Editing a helical minibinder against a putative pre-16S rRNA nuclease

The starting design is a 73-residue minibinder with two helices, and the prediction finds no settled place for it on its target, a putative pre-16S rRNA nuclease from Bacteria candidate phyla. All structures and binding effects described here come from computation, not from experiment.

Target sequence: MSSSNILALDVGEVRVGVARANNIARIAEPLSTLEVSETIYDDIKSLVEQHDCAVVVVGLPRNMRGEETAQSVRIRAFVGELKQALAVPIVFQDESLTSVKAEQSLQQRKTGYNKGDVDALAAVYILEDYLATSESK

Starting design: SPLEIMAAAYARFEANAERQLARIERRRAEGGDPEEVDQMERITRELRVSTKRRYRRRRREELRRRRRERAAA

The two are predicted to dock like this:
Amino acid sequence: MSSSNILALDVGEVRVGVARANNIARIAEPLSTLEVSETIYDDIKSLVEQHDCAVVVVGLPRNMRGEETAQSVRIRAFVGELKQALAVPIVFQDESLTSVKAEQSLQQRKTGYNKGDVDALAAVYILEDYLATSESK
Amino acid sequence: SPLEIMAAAYARFEANAERQLARIERRRAEGGDPEEVDQMERITRELRVSTKRRYRRRRREELRRRRRERAAA
């Protein structure tokens, strides 16, 4: 089995939280947080290359009924642009809106200026869900 | 706080690493391919070491930053 990495993104309007897992060890860990700017797609491409990633996982929020939200529409548009920059596939991971976003909100209020660590941790949760789902074949 | 978030992330990582090492040992006991199982263990243990080192470095940097902020106040 070839060793490669899986990169996960928690795409926000201002920042993108990033997590990574090795496909063999399958342990998600926070990697970094990127500022959204005109270079965001190239910044993500650089991380994919630097960490030898074979796939990028993007969290896709939904309501309790599995319906699109304004946030999920925005994320799909973001991924549309990102696909043009990347040479590896991008996969969506449906996420519980109530668990991930509620935790991010609470931690942001409690931590103030360290929002980057919160965003990277949210990406870890996305990646853990992906790893759990992909193992049950 | 930033220190609490970092500690929680590291604790979660460590718990996951222990579970993964237990899974690897079960696969070995069940007759898994020795080369694959050895690779899984090696990569997992190396990641554990590097993650602990990175966590300790980040914690030191945050403590230094707080000290500088208090000294500048």

Each mutant is built from, and compared with, the best design so far, called the parent sequence. Edits are always to the binder.

The first mutant changes arginine 12 to asparagine, isoleucine 43 to leucine and arginine 58 to phenylalanine, and it underperforms in silico. Neither it nor the starting design docks convincingly, so there are no contacts to explain the difference. The edits are dropped.

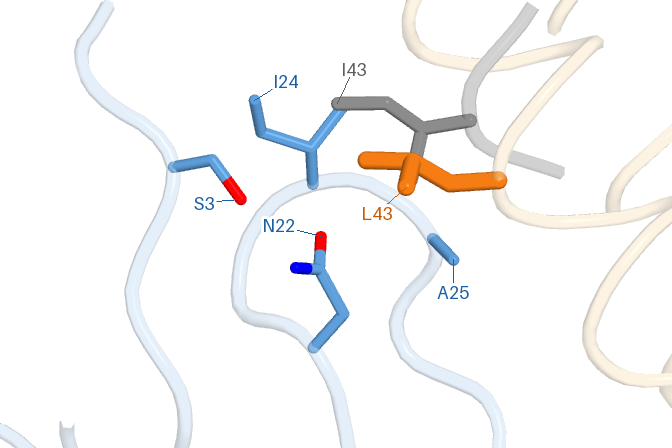
Isoleucine 43 to leucine near target Asn22, Ile24 and Ala25, with the old side chain in gray, the new one in orange and target residues in blue. Throughout, dashed lines are the polar contacts of just the one model drawn; the discussion ignores those that don't recur across predictions.

Changing glutamine 20 to arginine, in the first helix, greatly improves predicted binding. The binder now takes a defined position, with its new arginine lying along target Ala25, Arg26 and Ile27 and hydrogen bonding to the backbone of Ile24 and Ala25. Arginine reaches farther than glutamine and can donate hydrogen bonds to a loop's exposed carbonyls, which seems to outweigh the nearby positive charge of Arg26. This becomes the parent sequence.

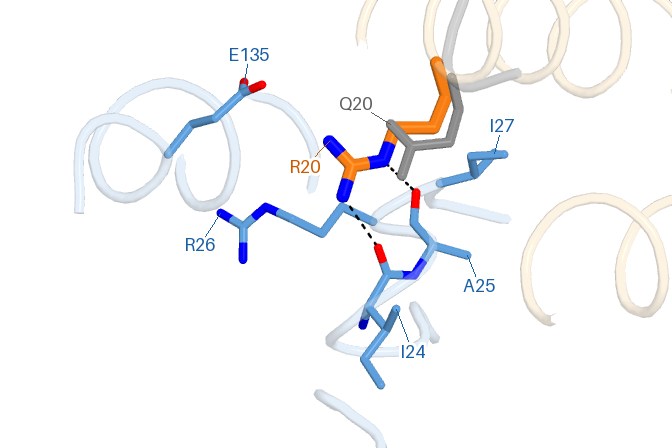
Glutamine 20 to arginine beside target residues Ile24 through Ile27.

With glutamate 36 changed to asparagine, in the second helix, the mutant is far inferior by the score. The glutamate rests against target Met1, which the asparagine only grazes. The binder also shifts, and its Phe13 loses contact with target Glu29, so the cost appears to spread beyond the edited site.

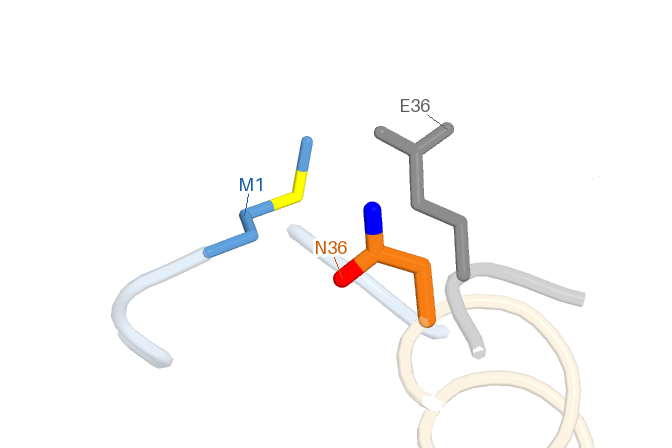
Glutamate 36 to asparagine, shown with target Met1.

Arginine 20 to methionine sharply reduces predicted binding, and the binder no longer docks reliably. Methionine is long and flexible but cannot donate the hydrogen bonds to target Ile24 and Ala25, which suggests that covering this loop is not enough.

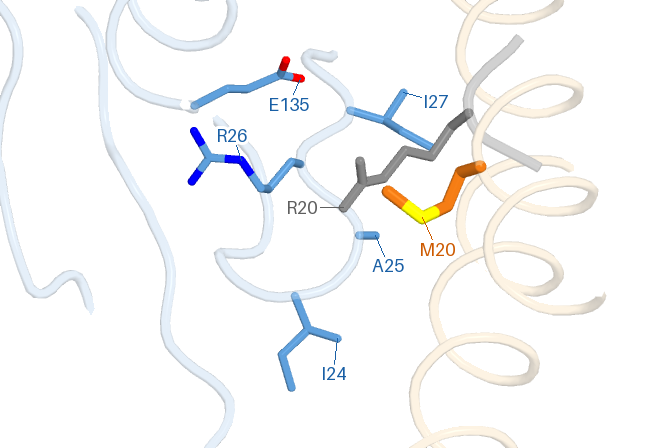
Arginine 20 to methionine beside target Ile24, Ala25, Arg26 and Ile27.

The mutant with arginine 12 changed to glutamate underperforms badly in silico. In the parent sequence, this first-helix arginine leans on target Tyr125 and forms a salt bridge with Glu128. Reversing its charge probably turns attraction into repulsion, and the binder adopts another orientation, with the glutamate near the similarly negative target Glu29.

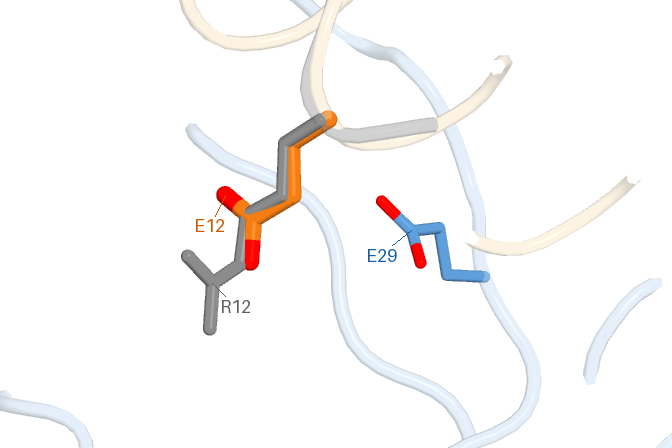
Arginine 12 to glutamate in overlaid models, with target Glu29.

Threonine 44 to aspartate, in the second helix, is much inferior by the score. The threonine only brushes target Ala25 and Ile27, yet the mutant has no dependable placement. A charge may be costly beside these nonpolar side chains, and aspartate is also a poor helix former.

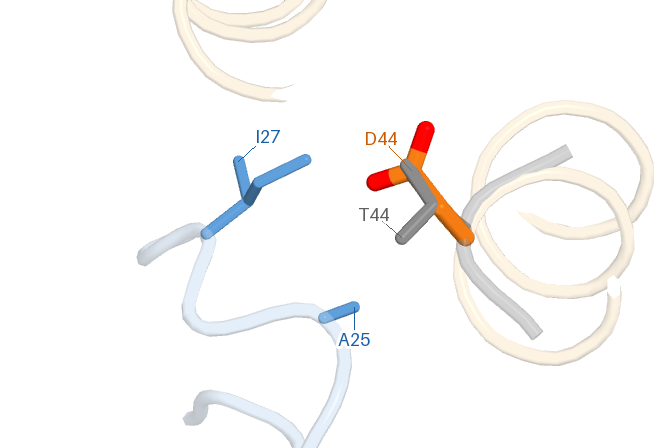
Threonine 44 to aspartate in overlaid models, with target Ala25 and Ile27.

When arginine 54 goes to isoleucine, predicted binding falls steeply and the docking becomes uncertain. This second-helix arginine forms a salt bridge with target Glu29, despite sitting near the target's own Arg20. Isoleucine removes the like-charge pairing but also the bridge, which apparently matters more.

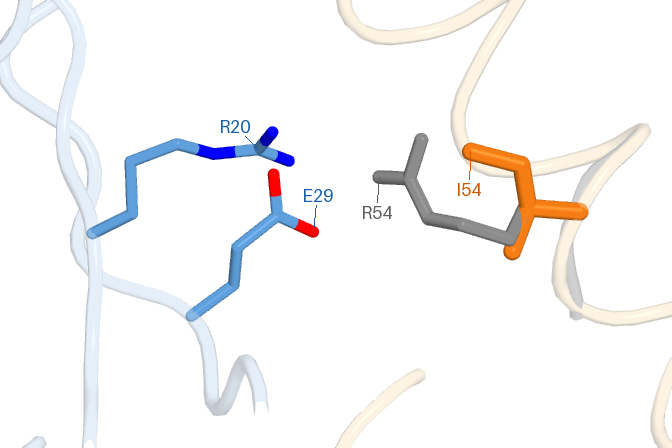
Arginine 54 to isoleucine in overlaid models, with target Arg20 and Glu29.

Phenylalanine 13 to leucine, in the first helix, also underperforms in silico by a wide margin. The ring lies against target Ile27 and Glu29, and without it no clear binding position emerges. Leucine is hydrophobic too, so the site seems to need the breadth of an aromatic ring.

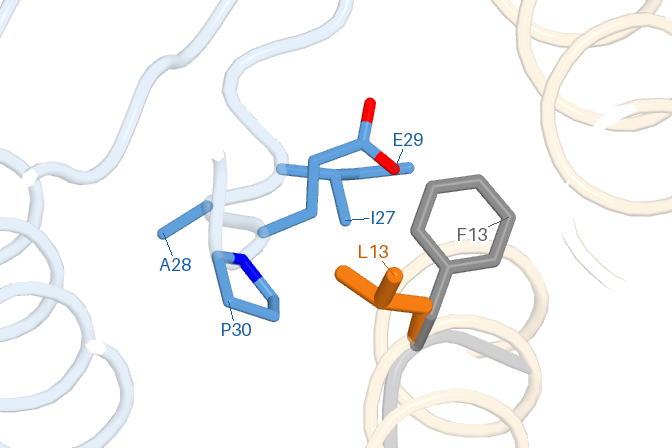
Phenylalanine 13 to leucine in overlaid models, with target Ile27 through Pro30.

Replacing methionine 40 with phenylalanine, in the second helix, leaves predicted binding much reduced. The methionine nestles against target Met1 and Ile24, whereas the ring meets Leu121 in a displaced complex, and binder Thr51 loses its hydrogen bond to target Glu29. A rigid ring may not fit where a flexible chain does.

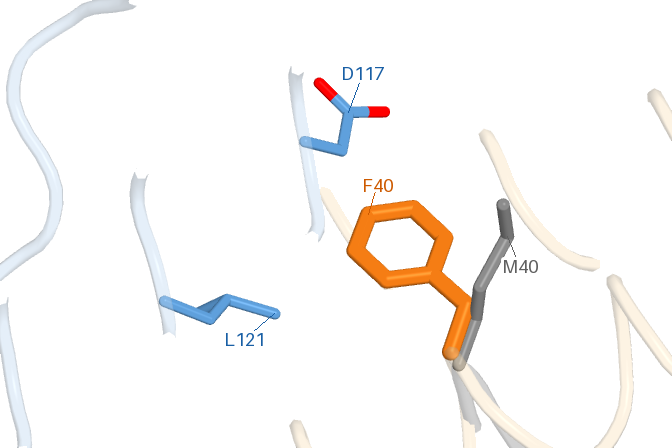
Methionine 40 to phenylalanine in overlaid models, with target Asp117 and Leu121.

Asparagine 16 to leucine, in the first helix, is inferior by the score. A hydrogen bond to target Glu128 gives way to a nonpolar contact with Ile27, while binder Arg20 loses its own contact with Ile27. The leucine may simply take over a surface already in use, at the price of a polar interaction.

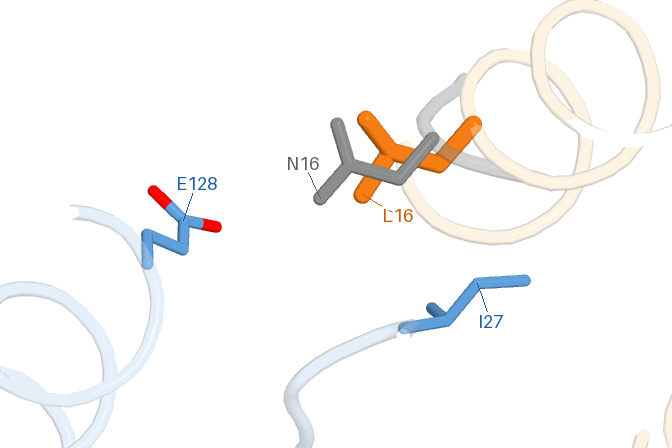
Asparagine 16 to leucine, shown with target Ile27 and Glu128.

After arginine 23 is changed to glutamate, also in the first helix, predicted binding is essentially unchanged. A salt bridge with target Glu135 becomes a like-charge pairing, and binder Thr51 loses its hydrogen bond to target Glu29. Binder Arg27, however, now bridges to Glu135, which may compensate. The parent sequence, still carrying only the arginine at position 20 as an edit, is kept.

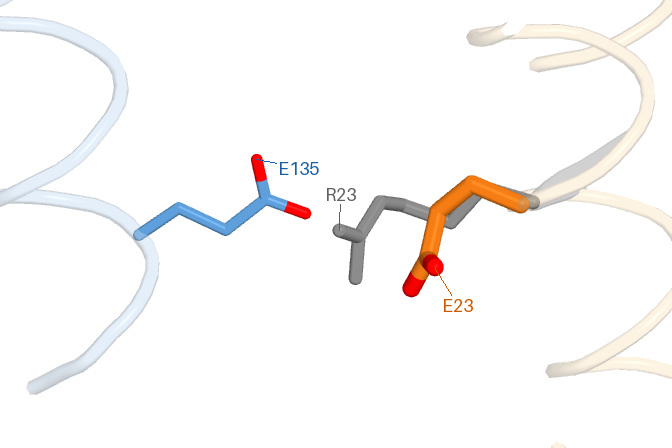
Arginine 23 to glutamate, shown with target Glu135.

Glutamine 39 to leucine, in the second helix, strongly underperforms in silico. The glutamine hydrogen bonds to the backbone of target Met1 and touches Ile24. Leucine cannot make that bond, which may be why the binder settles differently, with the new side chain against target Glu103.

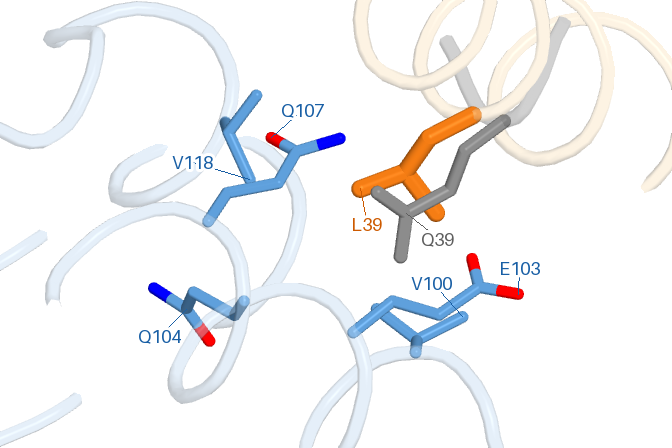
Glutamine 39 to leucine in overlaid models, with target Val100, Glu103 and Val118.

The next mutant combines methionine 40 to serine, isoleucine 43 to alanine and arginine 48 to methionine. It is far inferior by the score and finds no consistent placement. Binder Met40 and Ile43 both cover target Ile24, while Arg48 has no lasting contact. Shrinking the hydrophobic pair is a plausible cause, though the edits are not separated.

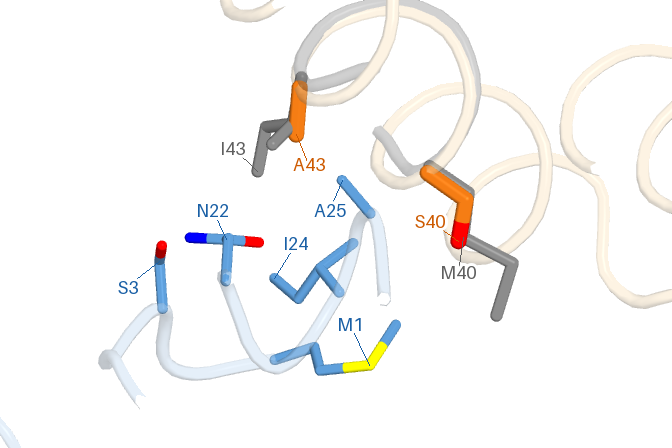
Methionine 40 to serine and isoleucine 43 to alanine in overlaid models, with target Met1, Ile24 and Ala25.

Proline 2 to valine, phenylalanine 13 to tyrosine and arginine 66 to glutamate together improve predicted binding. At the start of the first helix, the proline skims target Asp117 and the valine meets Asn114. Tyrosine keeps the ring contacts with target Ile27 and Glu29, while position 66, late in the second helix, has no steady partner before or after. Binder Leu47 also moves from target Ile27 to Asn22. No single edit can be credited, and all three enter the parent sequence.

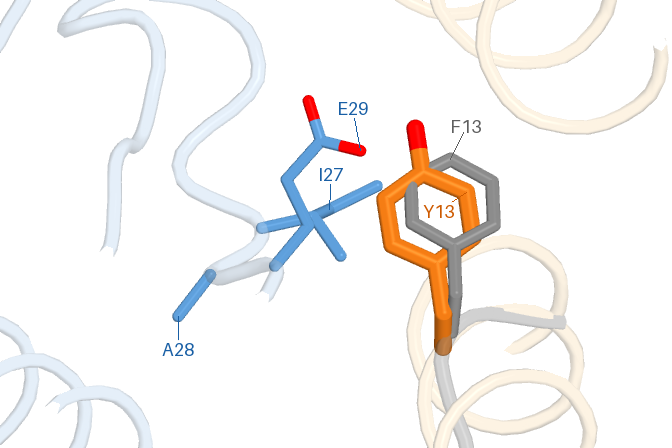
Phenylalanine 13 to tyrosine beside target Ile27, Ala28 and Glu29.

A mutant with arginine 12 to valine, glutamine 39 to tryptophan and methionine 40 to tyrosine shows heavily reduced predicted binding. The salt bridge to target Glu128 and the edited residues' contacts with Met1 and Ile24 disappear. In a different arrangement, the valine grazes target Glu29, the tryptophan meets Val118, and the tyrosine touches Val118 and Leu121 and hydrogen bonds to Asp117. These new contacts apparently do not replace what is lost.

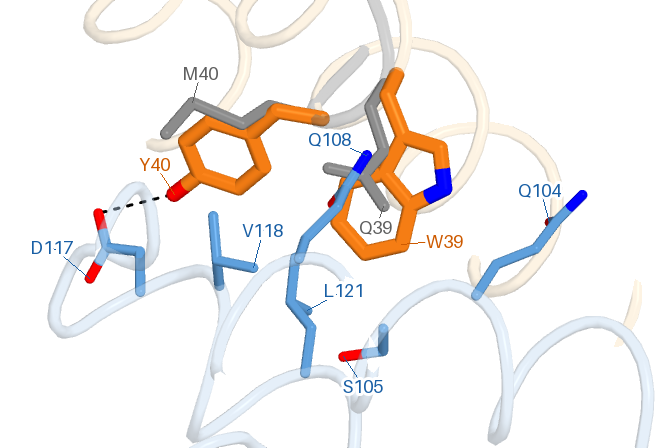
Glutamine 39 to tryptophan and methionine 40 to tyrosine in overlaid models, with target Asp117, Val118 and Leu121.

Leucine 47 to glutamate, in the second helix, outperforms the parent sequence in silico. The glutamate keeps the leucine's contact with target Asn22, adds Ala25 and forms a salt bridge with the target's Arg20. Binder Tyr13 also gains contact with target Ala28, and binder Thr51 with target Glu29. The bridge probably outweighs the nearness of the negative Glu29, and the edit is carried forward.

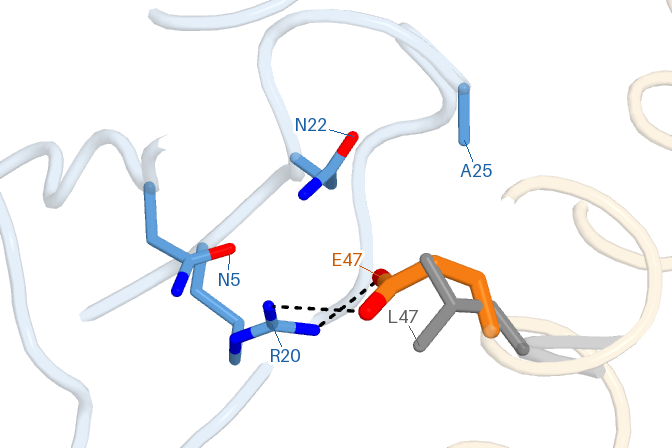
Leucine 47 to glutamate, shown with target Arg20, Asn22 and Ala25.

Changing the binder's arginine 20 to tyrosine leaves the score about level. Tyrosine still lies along target Ala25, Arg26 and Ile27 and hydrogen bonds to the backbone of Ile24, though no longer to that of Ala25. Set beside glutamine and methionine, this suggests that the position needs long reach and a hydrogen bond donor more than a charge. Arginine stays.

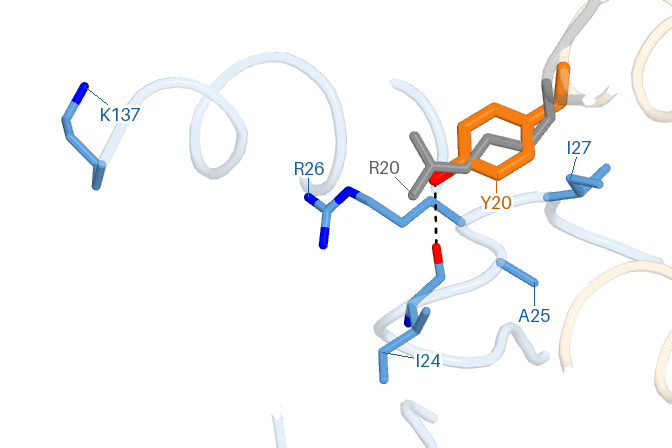
Arginine 20 to tyrosine beside target residues Ile24 through Ile27.

Valine 2 to aspartate makes little difference to predicted binding. The valine, which in the current parent sequence touches target Tyr113 and Asp117, is replaced by a side chain that hydrogen bonds to Asn114 but sits near the negative Asp117. Gains and losses may cancel, and valine is retained.

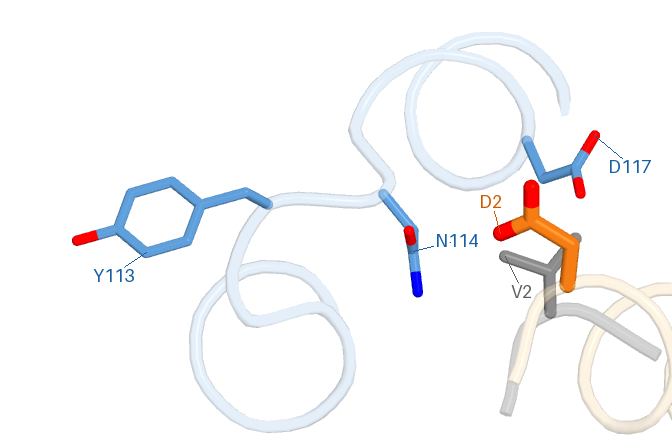
Valine 2 to aspartate, shown with target Tyr113, Asn114 and Asp117.

Valine 2 to lysine, glutamine 39 to proline and arginine 54 to glutamate give a mutant that is far inferior by the score and cannot be placed with confidence. The valine's contacts go, as does the glutamine's now faint touch on target Met1 and Ile24. Proline can disrupt a helix, and glutamate cannot keep the salt bridge to target Glu29, but the blame cannot be apportioned.

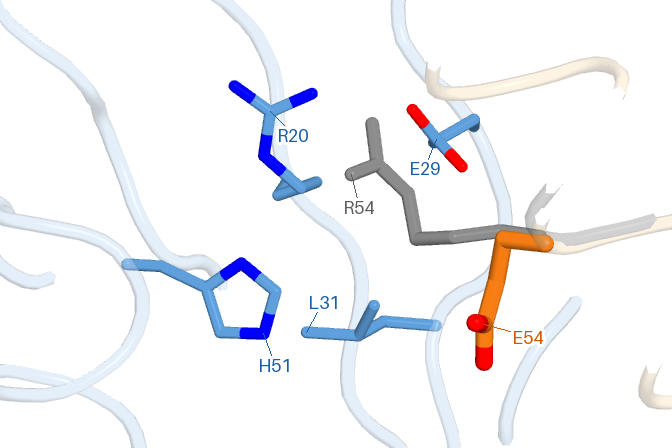
Arginine 54 to glutamate in overlaid models, with target Arg20 and Glu29.

The best design overall therefore carries proline 2 to valine, phenylalanine 13 to tyrosine, glutamine 20 to arginine, leucine 47 to glutamate and arginine 66 to glutamate. It far outperforms the starting design in silico, and its interface is predicted with confidence.

Final design: SVLEIMAAAYARYEANAERRLARIERRRAEGGDPEEVDQMERITREERVSTKRRYRRRRREELRRERRERAAA

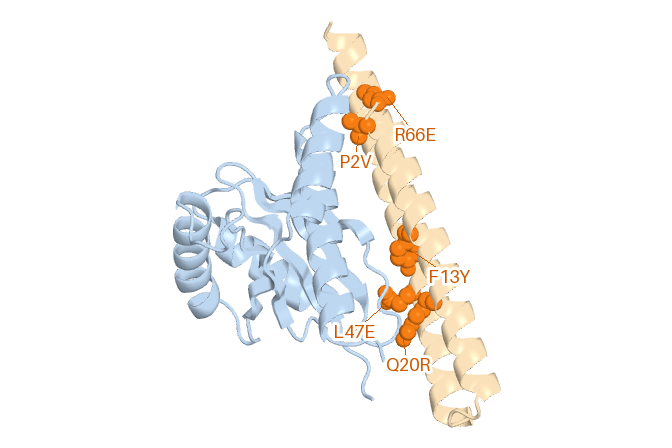
The final complex, with the target in pale blue, the binder in pale orange and the side chains that differ from the start as orange spheres.

The predictions favor a binder that grips the target's loop from Ile24 to Ala28. That calls for a long hydrogen bond donor, arginine or tyrosine, at binder position 20, an aromatic ring at 13, and Met40, Ile43 and Thr44 against target Ile24 and Ala25. Around this core they favor matched polar partners: binder Arg12 with target Glu128, binder Glu47 with target Arg20, and binder Thr51 and Arg54 with target Glu29. Positions 2 and 23 tolerate the acidic replacements tried.

The predictions disfavor removing the positive charge at binder position 12 or 54, putting a ring at 40 or aspartate at 44, and shortening Glu36 to asparagine. They also disfavor trading the hydrogen bonding side chains at 16, 20 and 39 for purely hydrophobic ones.